An arginine projecting from a loop, close to a tryptophan, was the most distinctive residue of the site on the target, a head-tail connector protein from Bacillus mycoides. The binder was an antibody Fv. All structures and binding effects were computed with a model, and none was measured.

Target sequence: MKDMLLQDVKSRLRITWDDEDAQLIKTIERGKAYLQNLCGTSFSFEQEDQVKQLLIERCRYEYNNALEDFEKNFRGELQRFIIDAALKERSKNETIQRNIS

Starting design: VH: EVKLHQSGAELVNPGASVKISCKAPGYTFTGGFMEWVKQRPGHGLEWIGEIKSGKGKTNYNEKFKDKATFTADTSSNTAYMQLSSLTSDDSAVYYCAKIEPGYWGQGTTVTVSS VL: DIELTQSPSSMYASLGERVTITCKASQDVSKYLNWFQQKPGKSPKTLIYHTSKLADGVPSRFSGSGSGQDYSLIISSLEFEDMGIYYCLQDKSAPLTFGGGTKLELK

Folding the sequences together gives this model.
């Protein structure tokens, strides 16, 4: 079975072996939880977008034992991500309110 | 400033081998790949390959896979590159590097006598 | 292999001048592009990694930008210590490849 996200992470990390796949899948799951918790919303992580790029980079930092540096090095990107997600939620809520009323 | 410390210059005979060391701080050594790079005039910078120290996993540039062999010793936080069957084309400065966060060794000059 | 083409190959600039050096990749490198400086007889010093991330100890006058195949290194106000050769390096895919360099000389 192809896991496209696992393959994308392995490609970024230049991992050509398979014996760490279980570890990498857990790293991916932790990254998804982190990003979704920051915004209070869910993402598919299937599109080539900001949230997928942030996930891949967080996985790289964790795999390389540098996770404590991720937020520092990606502060600007994370701030934009949080703001963009909040604006998108606001737009959805305004559309829902308009349709109900 | 240099975070990676390489072994000293080598003057060697054709056909011999040389082993270059690259020592890093522990947390630097275990994260990511150690890269090996060749530099000489007229040929620019060439990536030789890389090793993931804790796993012993390697990726070689096809051009160098019969020339270079990477090893690592996690107990001493030291990566090694052995160059075999030396010719004058192997005379160069060799660097170890960590692409992120961007550390380079001071370089090791290898001179193959004619 | 991904080829990196730097422009210009050499240039002269004055103190305080804004300097731009470009690196064009033969295919998309997805922001996995790095910049380093090398002075004669010295080892390389990384300036920028992942397109725009400033390496530790690098002055804030250095910045990077770009996406896809087109990337730039910018020095906002040139200082005397900035003379040397600048290289781009892609780490999107193996083999890792380097630009041909840009020699920056003071007028």
């Amino acid at each position: 079975m192809k896991d496209m996200l696992l393959q994308d992470v392995k490609s970024r990390l230049r991992i050509t072996w398979d014996d760490e796949d279980a570890q990498l899948i857990k790293t991916i799951e932790r990254g998804k939880a982190y990003l979704q918790n920051l915004c209070g919303t869910s993402f598919s992580f299937e599109q080539e977008d900001q949230v997928k790029q942030l996930l891949i980079e967080r996985c790289r930092y964790e795999y390389n034992n540098a996770l404590e540096d991720f937020e520092k090095n990606f502060r600007g990107e994370l701030q934009r991500f949080i703001i963009d997600a909040a604006l998108k939620e606001r737009s959805k809520n305004e559309t829902i309110q308009r349709n109900i009323s | 400033e240099v975070k990676l410390h390489q072994s000293g210059a080598e003057l060697v005979n054709p056909g011999a081998s040389v082993k270059i060391s690259c020592k890093a701080p522990g947390y630097t050594f275990t994260g990511g790949f150690m890269e090996w790079v060749k530099q000489r005039p007229g040929h620019g910078l060439e990536w030789i390959g890389e090793i993931k120290s804790g796993k012993g996993k390697t990726n070689y540039n096809e051009k160098f896979k019969d020339k270079a062999t990477f090893t690592a010793d996690t107990s001493s936080n030291t990566a090694y590159m052995q160059l075999s069957s030396l010719t004058s084309d192997d005379s160069a400065v060799y660097y170890c590097a960590k692409i992120e966060p961007g550390y380079w060794g001071q370089g090791t000059t290898v001179t193959v006598s004619s | 292999d991904i080829e990196l083409t730097q422009s210009p190959s050499s240039m002269y600039a004055s103190l305080g001048e804004r300097v731009t050096i470009t690196c064009k990749a033969s295919q998309d490198v997805s922001k996995y592009l790095n910049w380093f400086q090398q002075k004669p007889g010295k080892s390389p010093k990384t300036l920028i990694y992942h397109t725009s991330k400033l390496a530790d100890g690098v002055p804030s006058r250095f910045s990077g930008s770009g996406s896809g195949q087109d990337y730039s290194l910018i020095i906002s106000s040139l200082e005397f210590e900035d003379m040397g050769i600048y290289y781009c390096l892609q780490d999107k895919s193996a083999p890792l490849t380097f630009g041909g360099g840009t020699k920056l000389e003071l007028k």

Numbering is sequential along each chain. Binder residues are labelled heavy or light, and unlabelled residues belong to the target. Each variant was compared with its parent, the best design up to that point.

## Variant 1

Heavy Phe33 (CDR-H1), which lay against Arg14 and Trp17, was changed to Ile, and heavy Glu50 (CDR-H2), which formed a salt bridge with Arg14, to Gln. Owing to these changes, the predicted complex weakened. No reliable binding arrangement emerged. Losing either the aromatic ring or the negative charge beside Arg14 may have been responsible.

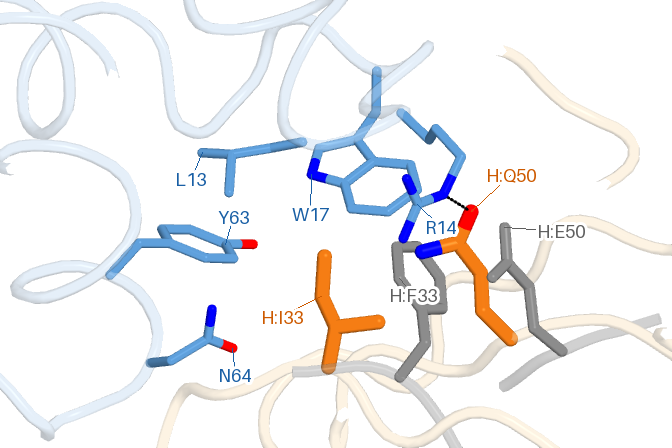
Heavy Phe33 to Ile and Glu50 to Gln near target Arg14 and Trp17, with old side chains gray, new ones orange and target residues blue. In every panel, a dashed line is a polar contact in that particular model; a bond that most other predictions lack is treated as absent in the text.

## Variant 2

Heavy Phe33 was changed to Trp and heavy Lys57 (CDR-H2) to Phe; both had touched Trp17. Judged against the parent, the pair conferred diminished predicted binding. The model could not place the binder with confidence, so crowding around Trp17 was only a possibility.

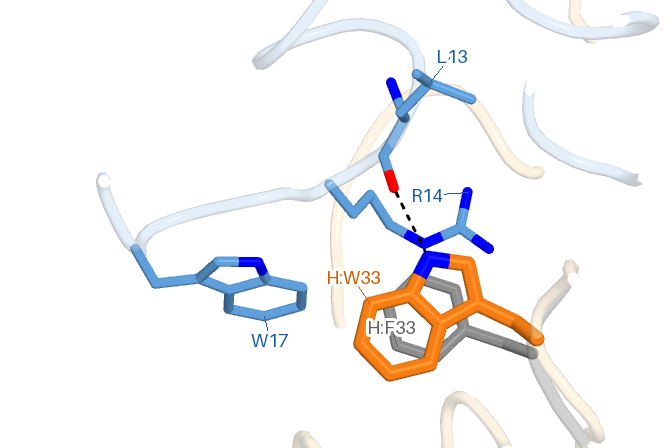
Heavy Phe33 to Trp, with target Leu13, Arg14 and Trp17.

## Variant 3

Light Tyr49, a framework residue hydrogen-bonded to Asn73, was changed to Val. The model indicated that this likely favored complex formation, and the variant became the parent. The valine made no persistent target contact, while heavy Lys55 gained contact with Tyr63 and light His50 left Phe74. These contacts did not clearly explain the gain, although a smaller side chain may have let the binder settle differently.

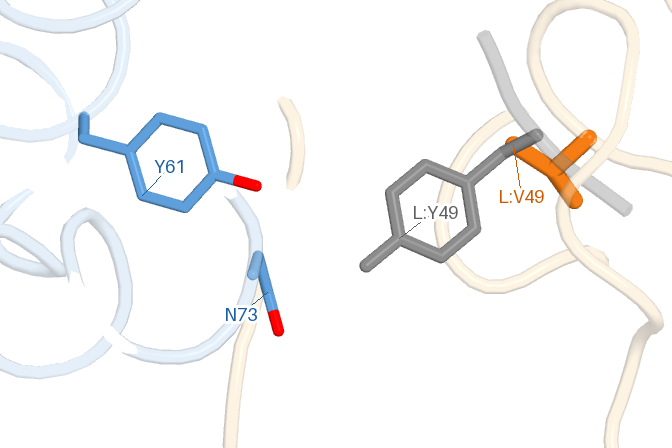
Light Tyr49 to Val, with target Tyr61 and Asn73.

## Variant 4

Heavy Glu35 (CDR-H1), salt-bridged to Arg14, was changed to Asn, and light Tyr32 (CDR-L1), which lay against Glu57 and hydrogen-bonded to it, to Thr. In comparison to the parent, this binder showed a large loss of predicted affinity. The asparagine held no lasting contact, and the threonine only grazed Arg12. The binder shifted, and heavy Phe33 and heavy Glu50 no longer rested against Arg14. Both new residues probably fell short of their partners, and the asparagine also lacked the complementary charge.

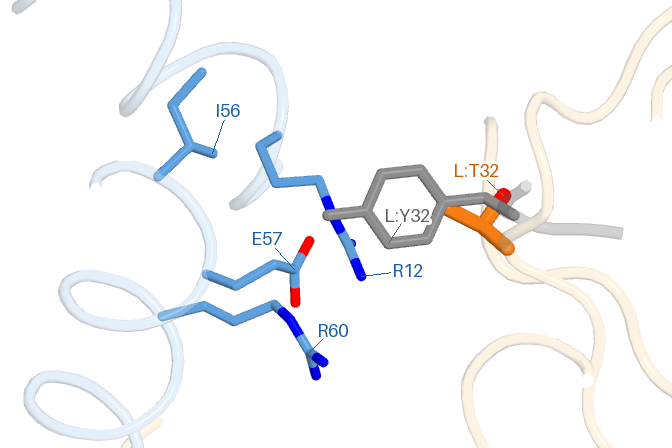
Light Tyr32 to Thr, with target Arg12, Glu57 and Arg60.

## Variant 5

Heavy Gly32 (CDR-H1), which brushed Asn64, was changed to Arg, and light Leu96 (CDR-L3), which lay against Arg14, to Phe. According to the prediction, the variant bound far worse than the parent. No dependable arrangement was found, leaving it uncertain whether either larger side chain obstructed the interface.

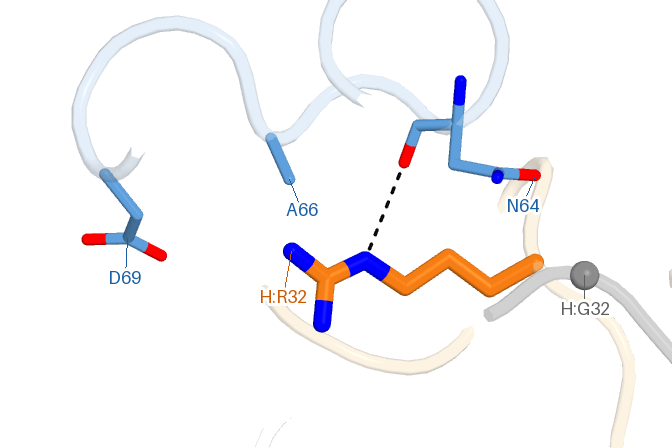
Heavy Gly32 to Arg, with target Asn64, Ala66 and Asp69.

## Variant 6

Heavy Lys52 (CDR-H2), which contacted Tyr63 and hydrogen-bonded to Asn64, was changed to Arg. In this variant, the modelled interaction was greatly weakened. The arginine lay against Tyr63 and hydrogen-bonded to it, but the Asn64 bond disappeared, as did the contact between heavy Lys55 and Tyr63. Since the charge was conserved, the broader guanidinium group may have fitted this parent's arrangement poorly.

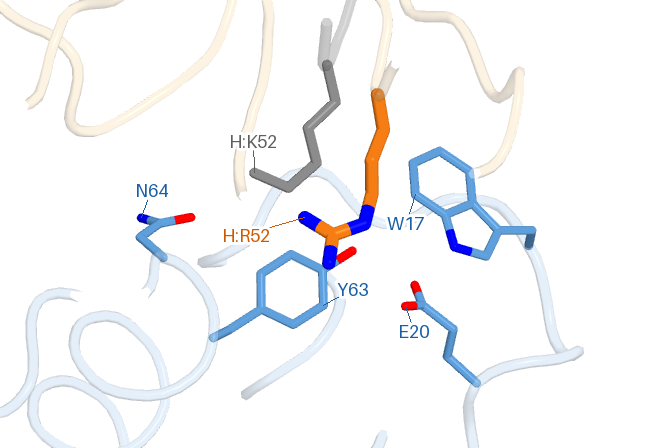
Heavy Lys52 to Arg, with target Trp17, Glu20, Tyr63 and Asn64.

## Variant 7

Heavy Phe33, still against Arg14 and Trp17, was changed to Leu, and light Ser30 (CDR-L1), at the fringe of Arg12 and Gln53, to Glu. Owing to the two changes, the computed complex weakened. The glutamate formed a salt bridge with Arg12, but the leucine only skimmed Leu13, Arg14 and Trp17, and heavy Lys55 lost its salt bridge with Glu20. A flat ring probably suited the arginine and tryptophan better than a branched side chain.

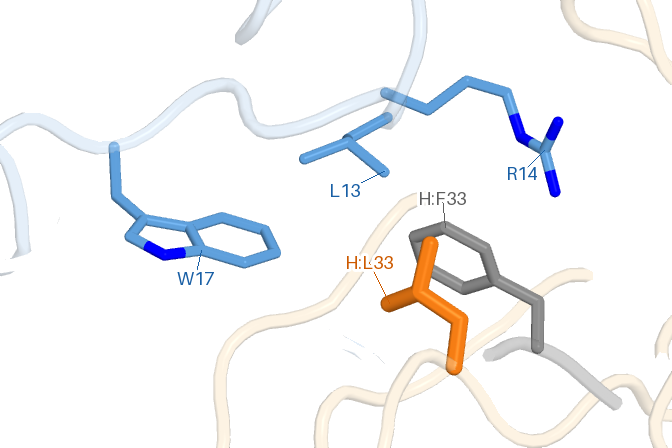
Heavy Phe33 to Leu, with target Leu13, Arg14 and Trp17.

## Variant 8

Heavy Glu100 (CDR-H3), salt-bridged to Arg60, was changed to Phe, and light Lys53 (CDR-L2), in faint contact with Asn73, to Ser. Judged against the parent, the pair conferred improved predicted binding, and both were carried forward. The phenylalanine nestled against Arg60, Tyr61, Asn64 and Ala66, while the serine hydrogen-bonded to the Asn73 backbone. The binder shifted, bringing heavy Tyr27 onto Asn65 and breaking the bond between heavy Lys52 and Asn64. Broad aromatic packing may have outweighed the lost salt bridge, although neither change was tested alone.

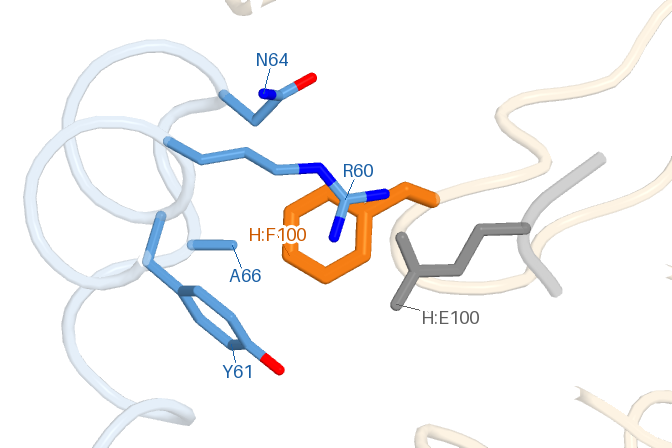
Heavy Glu100 to Phe, with target Arg60, Tyr61, Asn64 and Ala66.

## Variant 9

Heavy Lys52, now against Trp17 and Tyr63, was changed to Val. Light Asp91 (CDR-L3), which formed a salt bridge with Arg60 and a backbone hydrogen bond with Arg12, was changed to Trp. By the model's estimate, the pair likely disfavored complex formation. The binder adopted a different position, with the valine against Leu87 and the tryptophan at Ala86 and Arg90. The two charged residues may have helped anchor it to the original site.

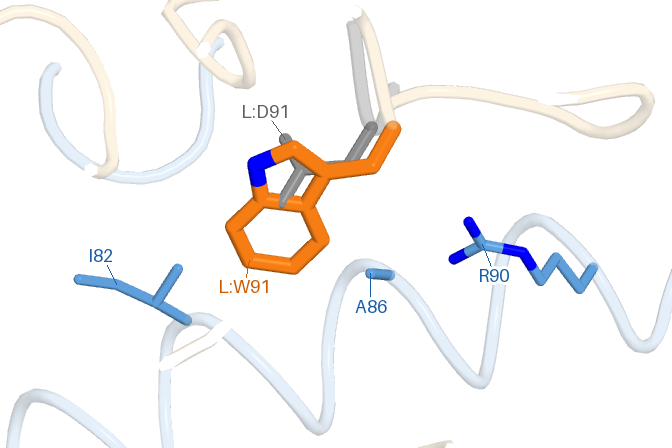
Light Asp91 to Trp, with the old binder laid onto the new pose, beside target Ile82, Ala86 and Arg90.

## Variant 10

Heavy Phe100, which spanned Arg60, Tyr61, Asn64 and Ala66, was changed to Arg, and light Leu96, now only grazing Arg14, to Val. In comparison to the parent, this binder showed a loss of predicted affinity. The valine remained marginal. The arginine formed a salt bridge with Glu57 but sat close to the like charge of Arg60, and light Tyr32 lost its hydrogen bond to Glu57. Repulsion and reduced packing were plausible causes.

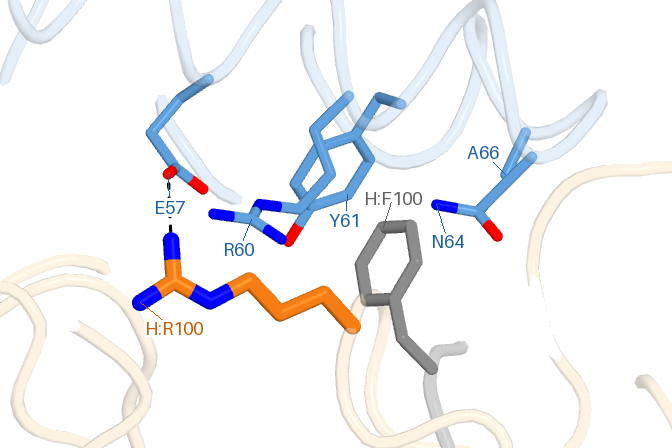
Heavy Phe100 to Arg, with target Glu57, Arg60, Tyr61, Asn64 and Ala66.

## Variant 11

Light Ser30, which had no persistent target contact in this parent, was changed to Thr. According to the prediction, the variant bound about as well as the parent, which was retained. The threonine also stayed clear of the target, so its extra methyl group presumably mattered little.

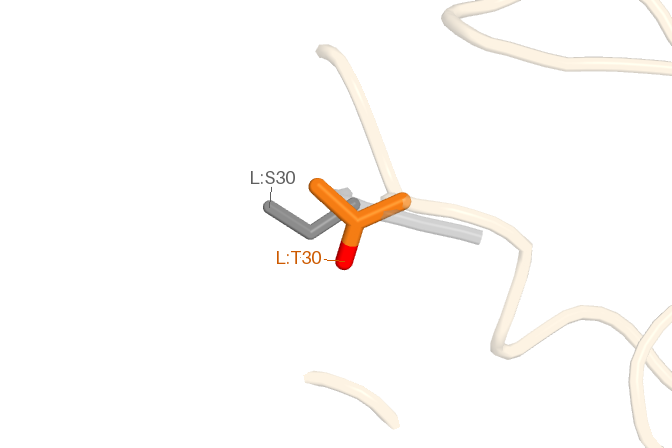
Light Ser30 to Thr, with no target residue close enough to be drawn.

## Variant 12

Heavy Gly32, whose backbone hydrogen-bonded to that of Tyr63, was changed to Val, and heavy Phe33, against Trp17, to Tyr. In this variant, the predicted interaction was weakened. The valine touched Asn64 and Asn65 but lacked the backbone bond, and the tyrosine hydrogen-bonded to the backbone of Leu13 and Arg14 instead of resting against Trp17. Glycine may have allowed a closer approach to Tyr63, or the added hydroxyl may have displaced the ring.

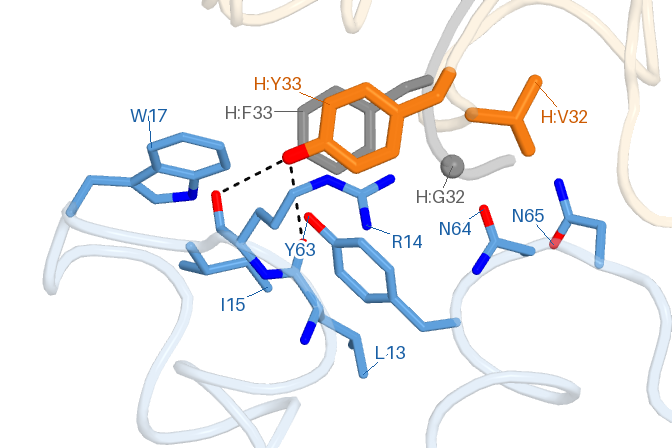
Heavy Phe33 to Tyr and Gly32 to Val, with target Leu13, Arg14, Trp17, Tyr63, Asn64 and Asn65.

## Variant 13

Heavy Tyr27 (CDR-H1), which touched and hydrogen-bonded to Asn65, was changed to Phe, and heavy Glu50, salt-bridged to Arg14, to Ala. Owing to these changes, the modelled complex weakened. The phenylalanine stayed against Asn65 but lacked the hydroxyl's bond to its backbone, while the alanine lost touch with the target. Removing a counter-charge from Arg14 was a likely contributor, consistent with variant 1.

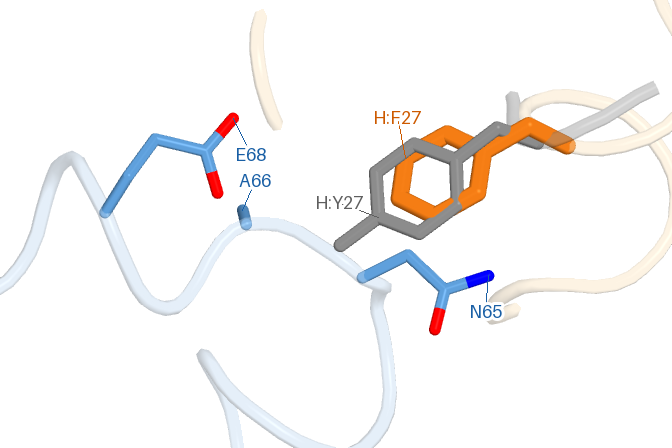
Heavy Tyr27 to Phe, with target Asn65, Ala66 and Glu68.

## Variant 14

Light Tyr32, which lay against Arg12 and Glu57 and hydrogen-bonded to Gln53 and Glu57, was changed to Asp. Judged against the parent, this conferred diminished predicted binding. The aspartate formed a salt bridge with Arg12 but brought a negative charge close to Glu57. A neutral ring with a hydroxyl apparently suited this patch of mixed charge better.

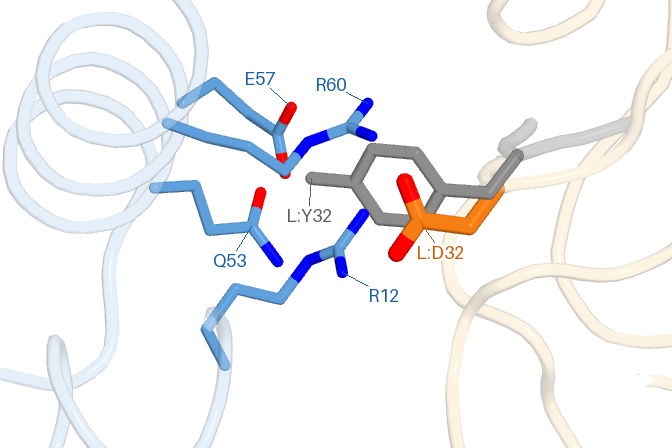
Light Tyr32 to Asp, with target Arg12, Gln53, Glu57 and Arg60.

## Variant 15

Heavy Asn59 (CDR-H2), hydrogen-bonded to the Arg14 backbone, was changed to Asp, and light Tyr32, with the same contacts as before, to His. In the model, the pair likely disfavored complex formation. The aspartate made no stable contact, perhaps because it could not donate a hydrogen bond. The histidine still lay against Arg12 and Glu57 and hydrogen-bonded to Arg12, but the bonds to Gln53 and Glu57 were lost, probably because it lacked tyrosine's reach.

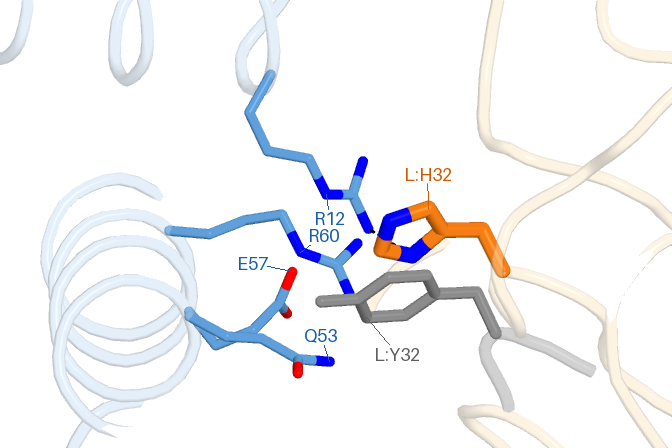
Light Tyr32 to His, with target Arg12, Gln53, Glu57 and Arg60.

## Variant 16

Heavy Gly31 (CDR-H1), which brushed Tyr63, Asn64 and Asn65, was changed to Val, and heavy Lys52, against Trp17 and Tyr63, to Arg. In comparison to the parent, this binder showed a gain in predicted affinity, and both changes were kept. The valine settled against Asn64 and Asn65 as heavy Tyr27 left Asn65. The arginine retained the aromatic contacts and added a salt bridge with Glu20 and a hydrogen bond to Tyr63.

The same arginine change had been strongly unfavorable in variant 6, where it cost a bond to Asn64 and made no salt bridge. The shift in variant 8 may have given it a better setting, or the valine may have supplied the gain.

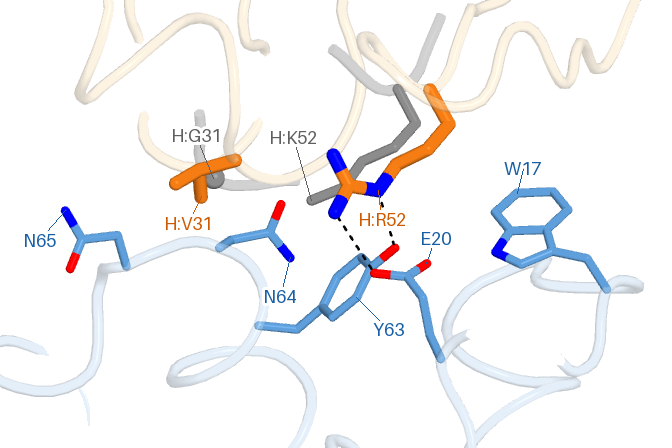
Heavy Lys52 to Arg and Gly31 to Val, with target Trp17, Glu20, Tyr63, Asn64 and Asn65.

## Final design and site preferences

Variant 16 was the best design overall, with a confidently modelled interface and far better predicted binding than the starting design. It carried heavy Gly31 to Val, heavy Lys52 to Arg, heavy Glu100 to Phe, light Tyr49 to Val and light Lys53 to Ser.

Final sequence: VH: EVKLHQSGAELVNPGASVKISCKAPGYTFTVGFMEWVKQRPGHGLEWIGEIRSGKGKTNYNEKFKDKATFTADTSSNTAYMQLSSLTSDDSAVYYCAKIFPGYWGQGTTVTVSS VL: DIELTQSPSSMYASLGERVTITCKASQDVSKYLNWFQQKPGKSPKTLIVHTSSLADGVPSRFSGSGSGQDYSLIISSLEFEDMGIYYCLQDKSAPLTFGGGTKLELK

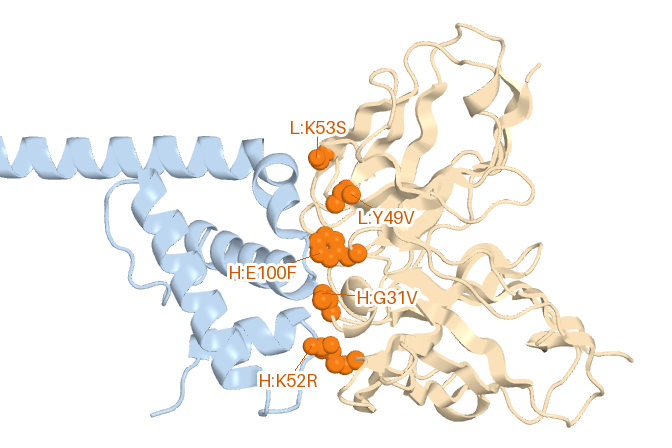
The whole final complex, with the target pale blue, the binder pale orange and side chains that differ from the start as orange spheres.

The predictions favored surrounding Arg14 with acidic residues at heavy 35 and 50 and a hydrogen-bond donor at heavy 59, with Phe at heavy 33 against Trp17. They also favored Phe at heavy 100 across Arg60, Tyr61, Asn64 and Ala66, Asp at light 91 facing Arg60, and Tyr at light 32 reaching Gln53 and Glu57. Small residues at light 49 and 53 suited the edge by Asn73. Arg at heavy 52 was favored only in the later design, together with Val at heavy 31. Most of these preferences came from paired changes and remained tentative.

The predictions argued against neutralizing the partners of Arg14, replacing heavy Phe33, enlarging heavy Gly32, shortening light Tyr32, or gaining a salt bridge at the price of a like charge beside Glu57 or Arg60.